The starting design is an 81-residue minibinder that lays two helices against a bacterial JAB1/MPN/MOV34 metalloenzyme domain-containing protein. All structures and effects described here are computed predictions and may not reflect real binding.

Target sequence: MSIAISRLIEAQFLAHAKTCYPHECCGFIAGTQADTTLSKASYYLPCHNTLVEKTRRFLIDPLQYQSAEDRADEEGLAIISIVHSHPDHSHDPSEFDRTHAWPGLSYIIISILEGQVNSYRSWQLREDHSQFDAEDILMEDGG

Starting design: DEELIEKLAIFFMYFRYEVLKAIKSIKNKKVRKALKEILRKYTPKIADLFERVDNAKELGEELKELLKEMFKEMIEVLKKN

Structure prediction before any mutation:
């Protein structure tokens, strides 16, 4: 399993995570699934995660998610990834992450330690929801 | 109760994800558009339910009724096309 992302998209979600620190960031990646083993990112869309008290029962605000899906669909794309950050924690999925995710998406988790990017990794939830498996990130360079 | 409500919310989001995938596989453009509009119509109704209701049993019953209404509308689209 792999997700291909550009340096531009990487820079965007890392900057977003830093800007949201010490709060969690949330965003979406729209793109294509070439097959069951490879997704290709087209763009990053930040969401308003830190203002979701009215939607705390959802990991992702369902209305923001629907809006992102509508935009992606109109462009011939789909939402392929959910991005969020762990302020002052590792890039490993938490039990909360596991119980609030579903299979079929790449979950990129960004570790921000003391306001600086520490690391990030992509994960996919198993079909039985038992655990996340690490997913390779393929960096697409301009040449 | 709060744990059960959160599980229902995750179920709804996954269910919605799978329904959209199924809709996108339909070759008839008119049918795809009509079904997407129905899904779009019910998403805010269900999201509002999760914000208003604090009892897991009541929420489960109301969610079931909204999903039945949504599927009834989708079936009518399929019957007409």
């Amino acid at each position: 399993m792999s997700i291909a992302i550009s340096r531009l998209i990487e820079a965007q979600f890392l900057a977003h995570a830093k800007t949201c620190y010490p709060h969690e960031c949330c965003g979406f990646i729209a793109g294509t699934q070439a097959d069951t083993t490879l997704s290709k990112a087209s763009y990053y869309l930040p969401c308003h995660n830190t203002l979701v008290e009215k939607t705390r029962r959802f990991l992702i605000d369902p209305l923001q998610y629907q809006s992102a899906e509508d935009r992606a669909d109109e462009e011939g794309l789909a939402i392929i990834s959910i991005v969020h950050s762990h302020p002052d924690h590792s890039h490993d999925p938490s039990e909360f992450d596991r119980t609030h995710a579903w299979p079929g998406l790449s979950y990129i988790i960004i570790s921000i330690l003391e306001g600086q990017v520490n690391s990030y990794r992509s994960w996919q939830l198993r079909e039985d929801h038992s655990q996340f498996d690490a997913e390779d990130i393929l960096m697409e360079d301009g040449g | 109760d709060e744990e059960l409500i959160e599980k229902l919310a995750i179920f709804f989001m996954y269910f919605r994800y799978e329904v959209l995938k199924a809709i996108k596989s339909i070759k008839n453009k008119k049918v795809r558009k009509a079904l997407k509009e129905i899904l779009r119509k019910y998403t805010p109704k269900i999201a509002d339910l999760f914000e208003r209701v604090d009892n897991a049993k009541e929420l489960g019953e109301e969610l079931k009724e909204l999903l039945k209404e949504m599927f009834k509308e989708m079936i009518e689209v399929l019957k007409k096309n």

On the binder's first helix, M13 lies against target F58, P62, Y65 and W102, while Y14 and Y17 cover the target loop around W102. Polar residues from both helices face target Q66, E69, D70 and D73. At the other end of the site, binder E2 and D54 form salt bridges with target R57. This is the first working design, and each mutant is built on and compared with the working design of the moment.

E2L+F12I+L20A alters the salt bridge to target R57, a glancing contact with target F58 and packing against target E69, respectively. These changes seem inconsequential for predicted binding and are not kept. L2 and I12 make no steady contact, and A20 only grazes E69. Binder E6 and I10 pick up target L59, which may offset lost packing on R57 and F58.

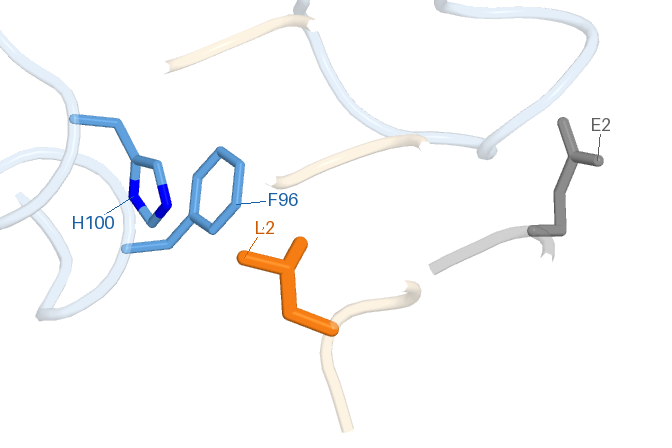
E2L near target F96 and H100, with the old binder laid onto the new pose (old side chain gray, new orange, target residues blue). The close-ups each come from a single predicted structure, whose polar contacts are dashed; the description keeps to bonds found in a majority of the models.

F50D replaces a ring that rests on target F58, at a position whose backbone hydrogen-bonds to target R57. In this mutant, predicted recognition of the target is poorer. D50 still touches both, but binder Y17 loses contacts with the target's W102 loop. A carboxylate is probably a poor neighbor for the nonpolar F58 ring.

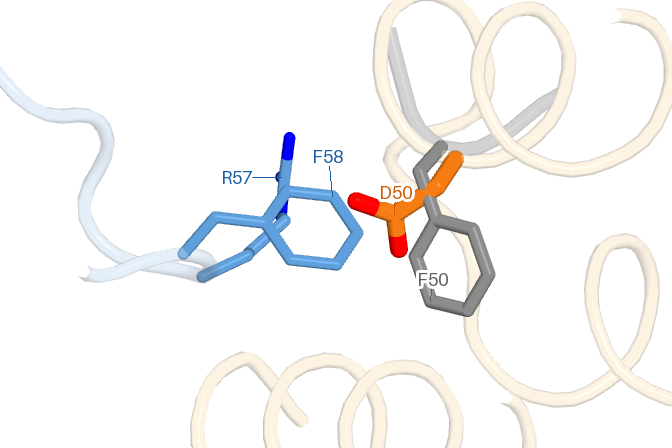
F50D with target R57 and F58.

Y17E removes a ring that lies against target W102, G104 and L105 and hydrogen-bonds to the G104 backbone. With it applied, binding is expected to be greatly reduced. No reliable pose emerges, presumably because a charged side chain cannot stand in for an aromatic one on this largely nonpolar patch.

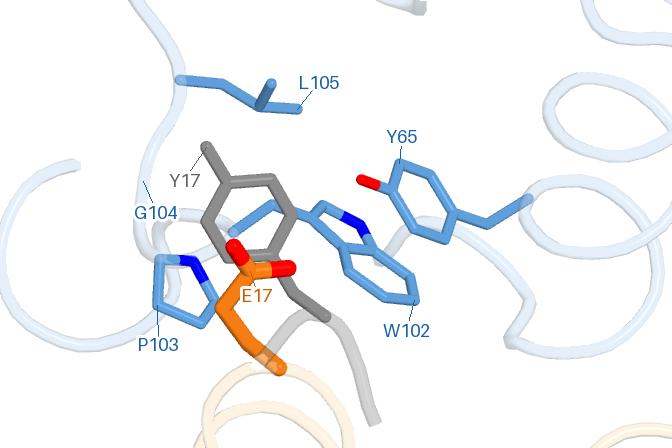
Y17E with target Y65, W102, P103, G104 and L105.

Consider K24E+R40V, at residues that form salt bridges with target D73 and D70, with R40 also lying along target Q66. The pair sharply worsens predicted binding, and the binder cannot be placed with confidence. Removing positive charge and adding negative charge opposite an acidic helix is the likely cause, though neither change is isolated.

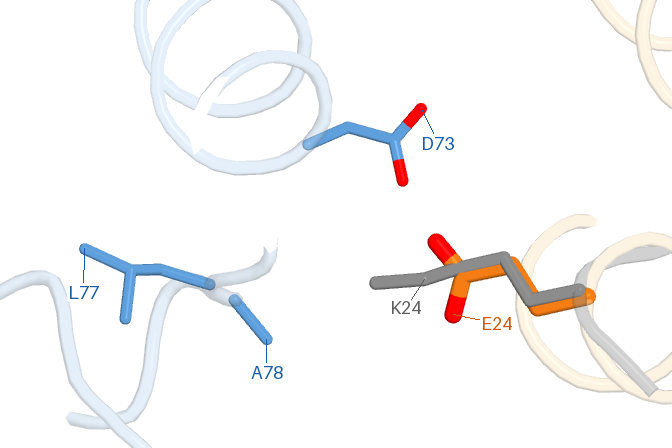
K24E laid onto the earlier design's pose, with target D73, L77 and A78.

R16E alters a residue that hydrogen-bonds to target Q66 and pairs with target E69. Checked in silico, it looks like a major downgrade. Again there is no dependable pose. The glutamate would face E69, probably turning attraction into repulsion.

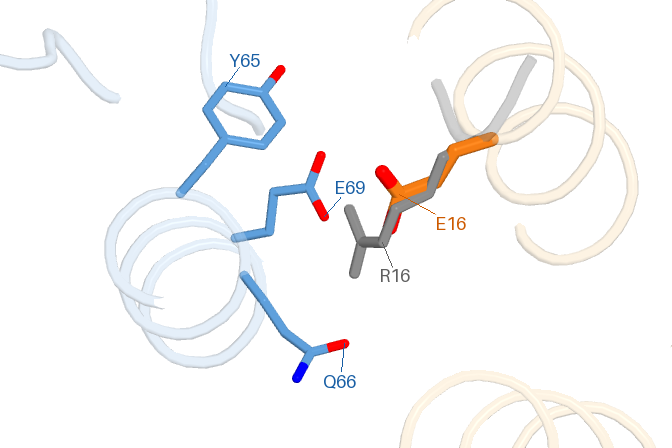
R16E laid onto the earlier design's pose, with target Y65, Q66 and E69.

R16S+L20R changes the same arginine and the leucine that touches target E69. Placed in the working design, the pair seems unfavorable to predicted binding. S16 loses contact, while R20 reaches target Q66, E69 and D70. Binder M13 also leaves target Y65, so an arginine one turn along is apparently an incomplete substitute.

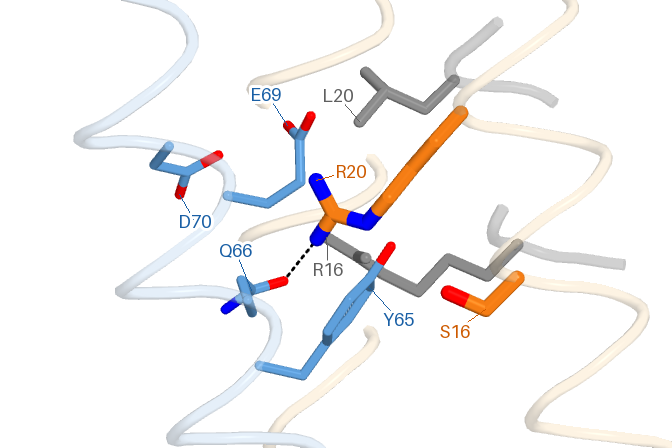
L20R and R16S with target Y65, Q66, E69 and D70.

I10H+V53I alters a side chain lying on target H100 and a loop residue whose backbone bonds to target R57. Predicted recognition is better in this mutant, which becomes the working design. H10 stays against H100 and adds a hydrogen bond to the target T99 backbone, while I53 keeps the R57 bond. Binder Y17 switches its hydrogen bond to the target P103 backbone. The added bond may help, but the two changes cannot be separated.

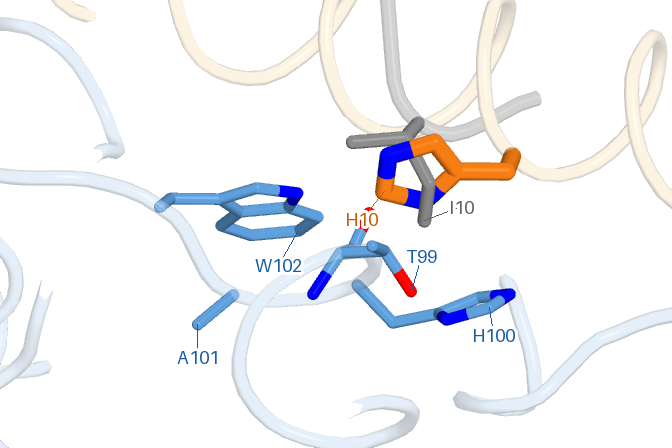
I10H with target T99, H100, A101 and W102.

L20M replaces the leucine against target E69. With it applied, modelled binding is enhanced, and the change is carried forward. M20 touches the same residue, binder K36 settles against target D73, and the bond from H10 to target T99 disappears. Flexible methionine may fit better along the glutamate, although the contacts say little about why.

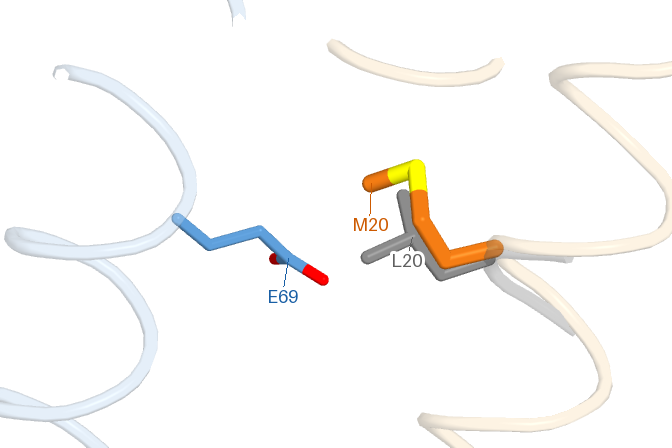
L20M with target E69.

Consider E6D, which shortens a side chain lying along target R57. It tends to worsen predicted binding. D6 scarcely reaches R57, and binder I53 loses its backbone bond there. Since the charge is unchanged, reach probably matters.

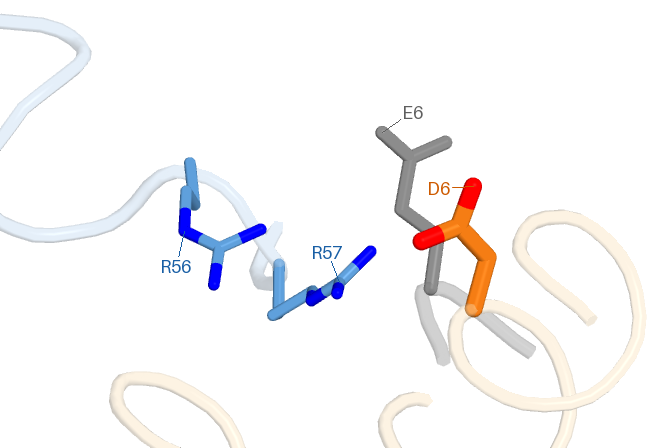
E6D with target R56 and R57.

A9T+R16F+K24I alters packing on target F58, the polar links to target Q66 and E69, and what is now a faint contact near target D73. In silico, it looks like a large downgrade. The pose shifts, with T9 on target R57, I24 on E69, and F16 among target P62, Y65, Q66 and W102. Binder Y14 leaves target W102 and P103, suggesting that the new nonpolar contacts do not repay those displaced.

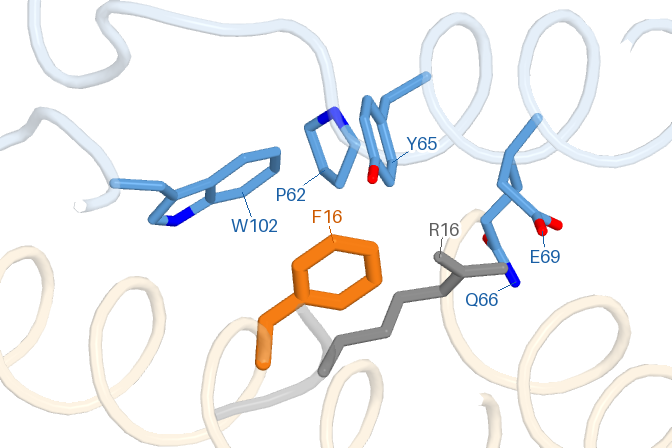
R16F with target P62, Y65, Q66, E69 and W102.

K21R changes a lysine that brushes target P103. It seems inconsequential for predicted binding and is not kept. R21 hydrogen-bonds to the P103 backbone, but an exposed bond at the rim probably gains little over one with water.

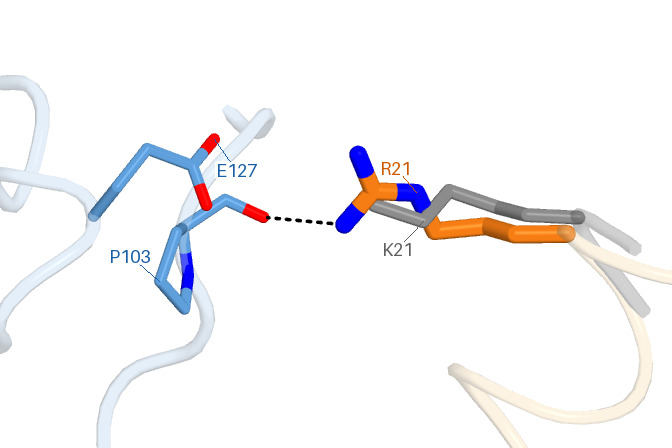
K21R with target P103 and E127.

E6W+A9Y+F50D alters binder residues that rest on target R57 and F58. Predicted recognition is much poorer in this mutant. W6 lies on target L59, Y9 and D50 have no steady partner, and binder E2, I5 and M13 lose their contacts with R57 or F58. F50D is unfavorable alone in the starting design, and the large rings may disturb this loop further.

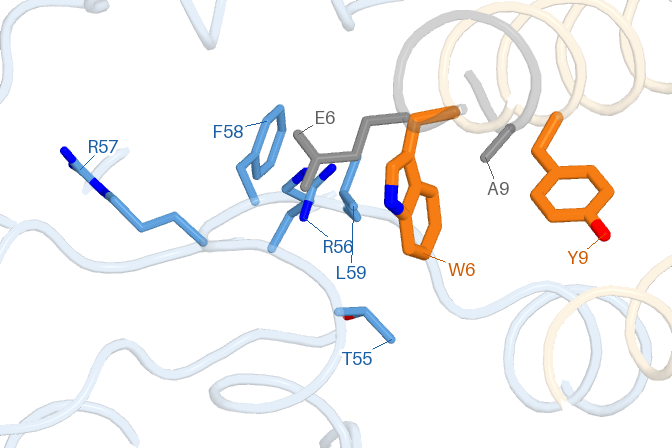
E6W and A9Y with target T55, R56, R57, F58 and L59.

A9Y+R16K+K24Y changes the alanine on target F58, the arginine linking target Q66 and E69, and the lysine near target D73. With these applied, binding is expected to fall steeply. The pose shifts, Y9 meets target L59, I60 and P62, and Y24 hydrogen-bonds to D73. K16 keeps the E69 salt bridge but not the Q66 bond. Contacts with target R57 and F58 are again lost, perhaps because position 9 has little room.

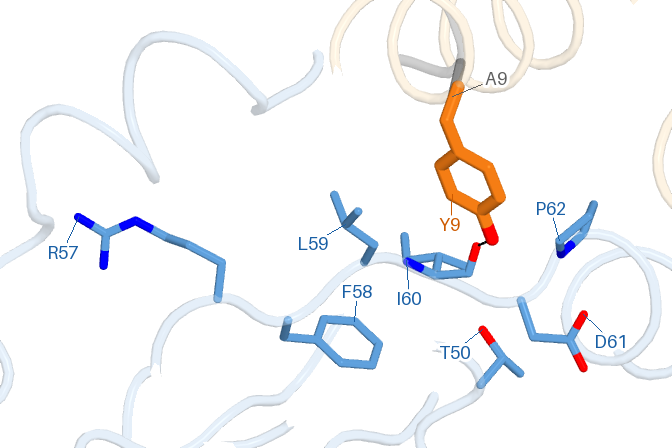
A9Y with target T50, R57, F58, L59, I60, D61 and P62.

Consider Y14Q+Y17H+K36F, which replaces both tyrosines on the target's W102 loop and a lysine paired with target D73. It greatly worsens predicted binding. Q14 keeps W102 and hydrogen-bonds to target H129, H17 retains the tyrosine's contacts, and F36 has none. Reduced aromatic surface and the missing salt bridge could both contribute.

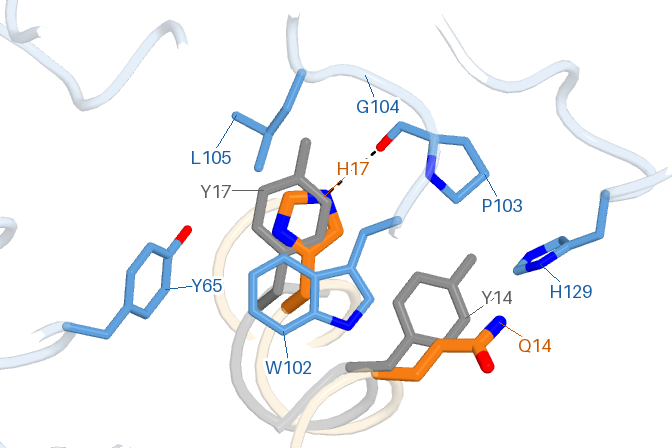
Y17H and Y14Q with target Y65, W102, P103, G104, L105 and H129.

E2H+E6N+Y17G alters both glutamates beside target R57 and the tyrosine on target W102 and L105. Computationally, it looks like a severe downgrade. H2 and G17 make no steady contact, and N6 only skims the target. Glycine leaves the nonpolar patch uncovered and may also weaken the helix, though the other changes could share the cost.

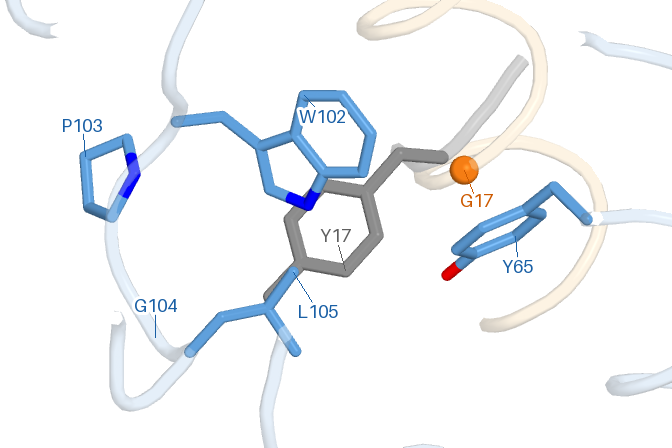
Y17G with target Y65, W102, P103, G104 and L105.

E6M+Y17L changes the glutamate along target R57 and the same tyrosine. The pair seems unfavorable to predicted binding. M6 touches target R57 and F96, while L17 keeps W102 but loses target L105 and the backbone hydrogen bond. Nonpolar bulk alone may replace only part of what tyrosine supplies.

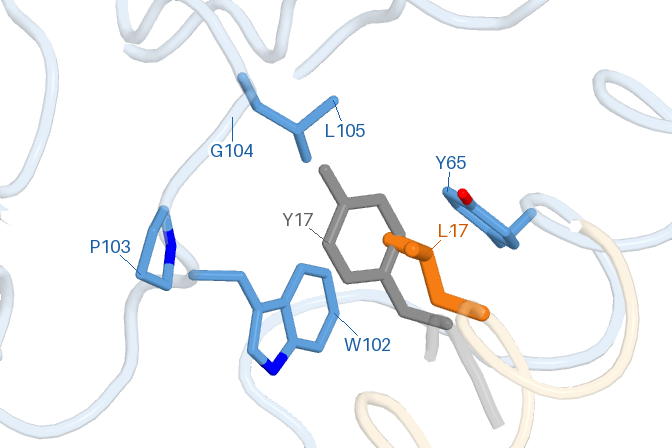
Y17L with target Y65, W102, P103, G104 and L105.

A9V+E51T+I53F alters the alanine on target F58, a residue without steady contact, and the loop residue bonded to target R57. Predicted recognition is poorer here. V9 merely grazes target L59 and I60, T51 and F53 have no steady partner, and further contacts with R57 and F58 vanish. Crowding at position 9 is again plausible, although it is never changed alone.

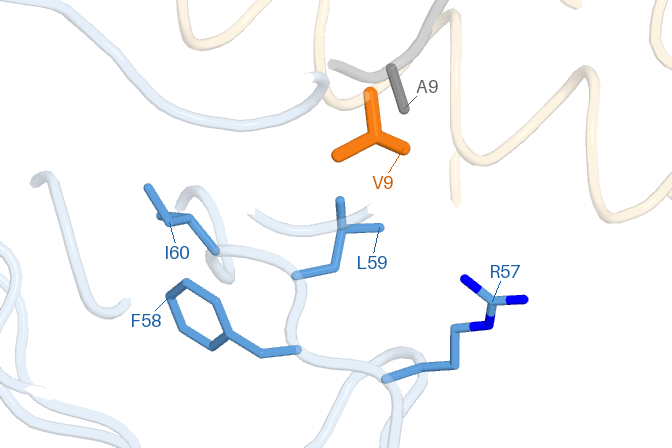
A9V with target R57, F58, L59 and I60.

T43M replaces a threonine that lies against target Q66 and hydrogen-bonds to it. With it applied, modelled binding is greatly reduced. M43 touches target P62 and Q66 but cannot supply the hydroxyl bond, and binder A47 loses P62. The site probably suits a small polar side chain.

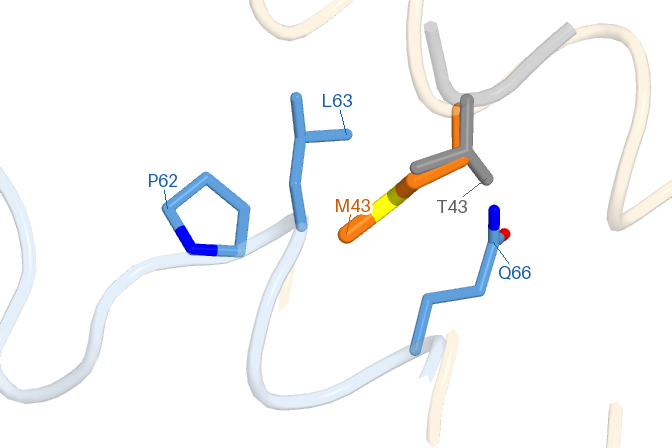
T43M with target P62, L63 and Q66.

Consider H10A+K21R+V31A. H10 touches target L59 and hydrogen-bonds to target H100, K21 brushes target P103, and V31 has no steady contact. The combination improves predicted binding and becomes the working design. A10 still touches H100, binder E6 now hydrogen-bonds to it, and Y17 bonds to the target G104 backbone again. Neither R21 nor A31 steadily touches the target. Alanine may make room for E6, but while K21R alone is neutral, H10A and V31A are not separated.

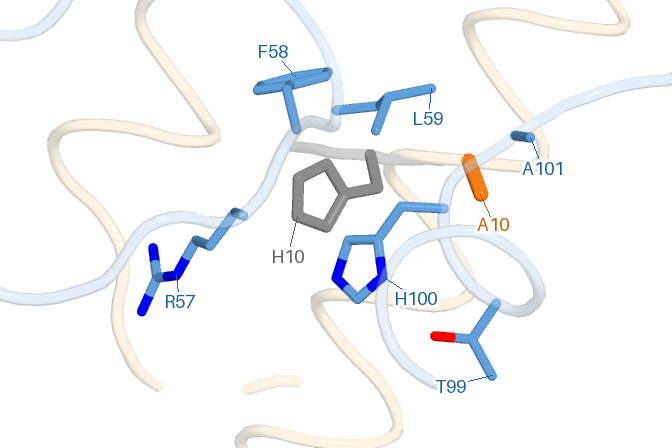
H10A with target R57, F58, L59, T99, H100 and A101.

This mutant is the best design overall. It carries I10A+L20M+K21R+V31A+V53I relative to the start and is predicted to bind far better, with a confidently modelled interface.

Final design: DEELIEKLAAFFMYFRYEVMRAIKSIKNKKARKALKEILRKYTPKIADLFERIDNAKELGEELKELLKEMFKEMIEVLKKN

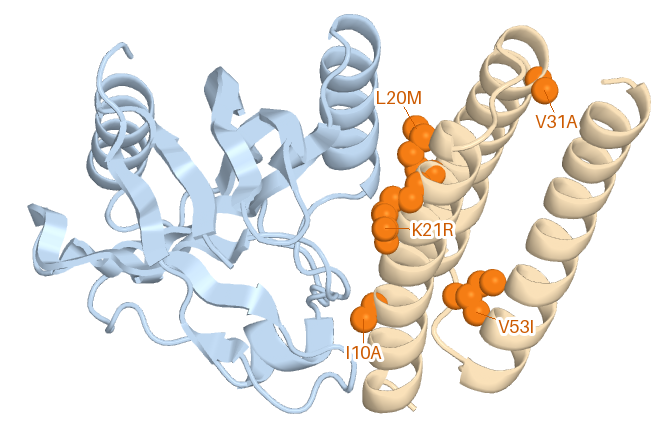
The final complex, with the target pale blue, the binder pale orange and side chains that differ from the start as orange spheres.

The predictions favor a nonpolar center, with binder M13 against target F58, P62, Y65 and W102, tyrosines at 14 and 17 over the W102 loop, and phenylalanine at 50 on F58. Along the target's acidic helix, they favor arginine at binder position 16, methionine at 20, threonine at 43 for target Q66, and positive side chains at 24, 36 and 40, although those three are changed only in combinations. Near target R57 and H100, they favor glutamate at binder position 6 and alanine at 9 and, more tentatively, at 10. They disfavor acidic residues at 16, 17 or 50, a shorter acid at 6, methionine at 43, and mutants that enlarge position 9.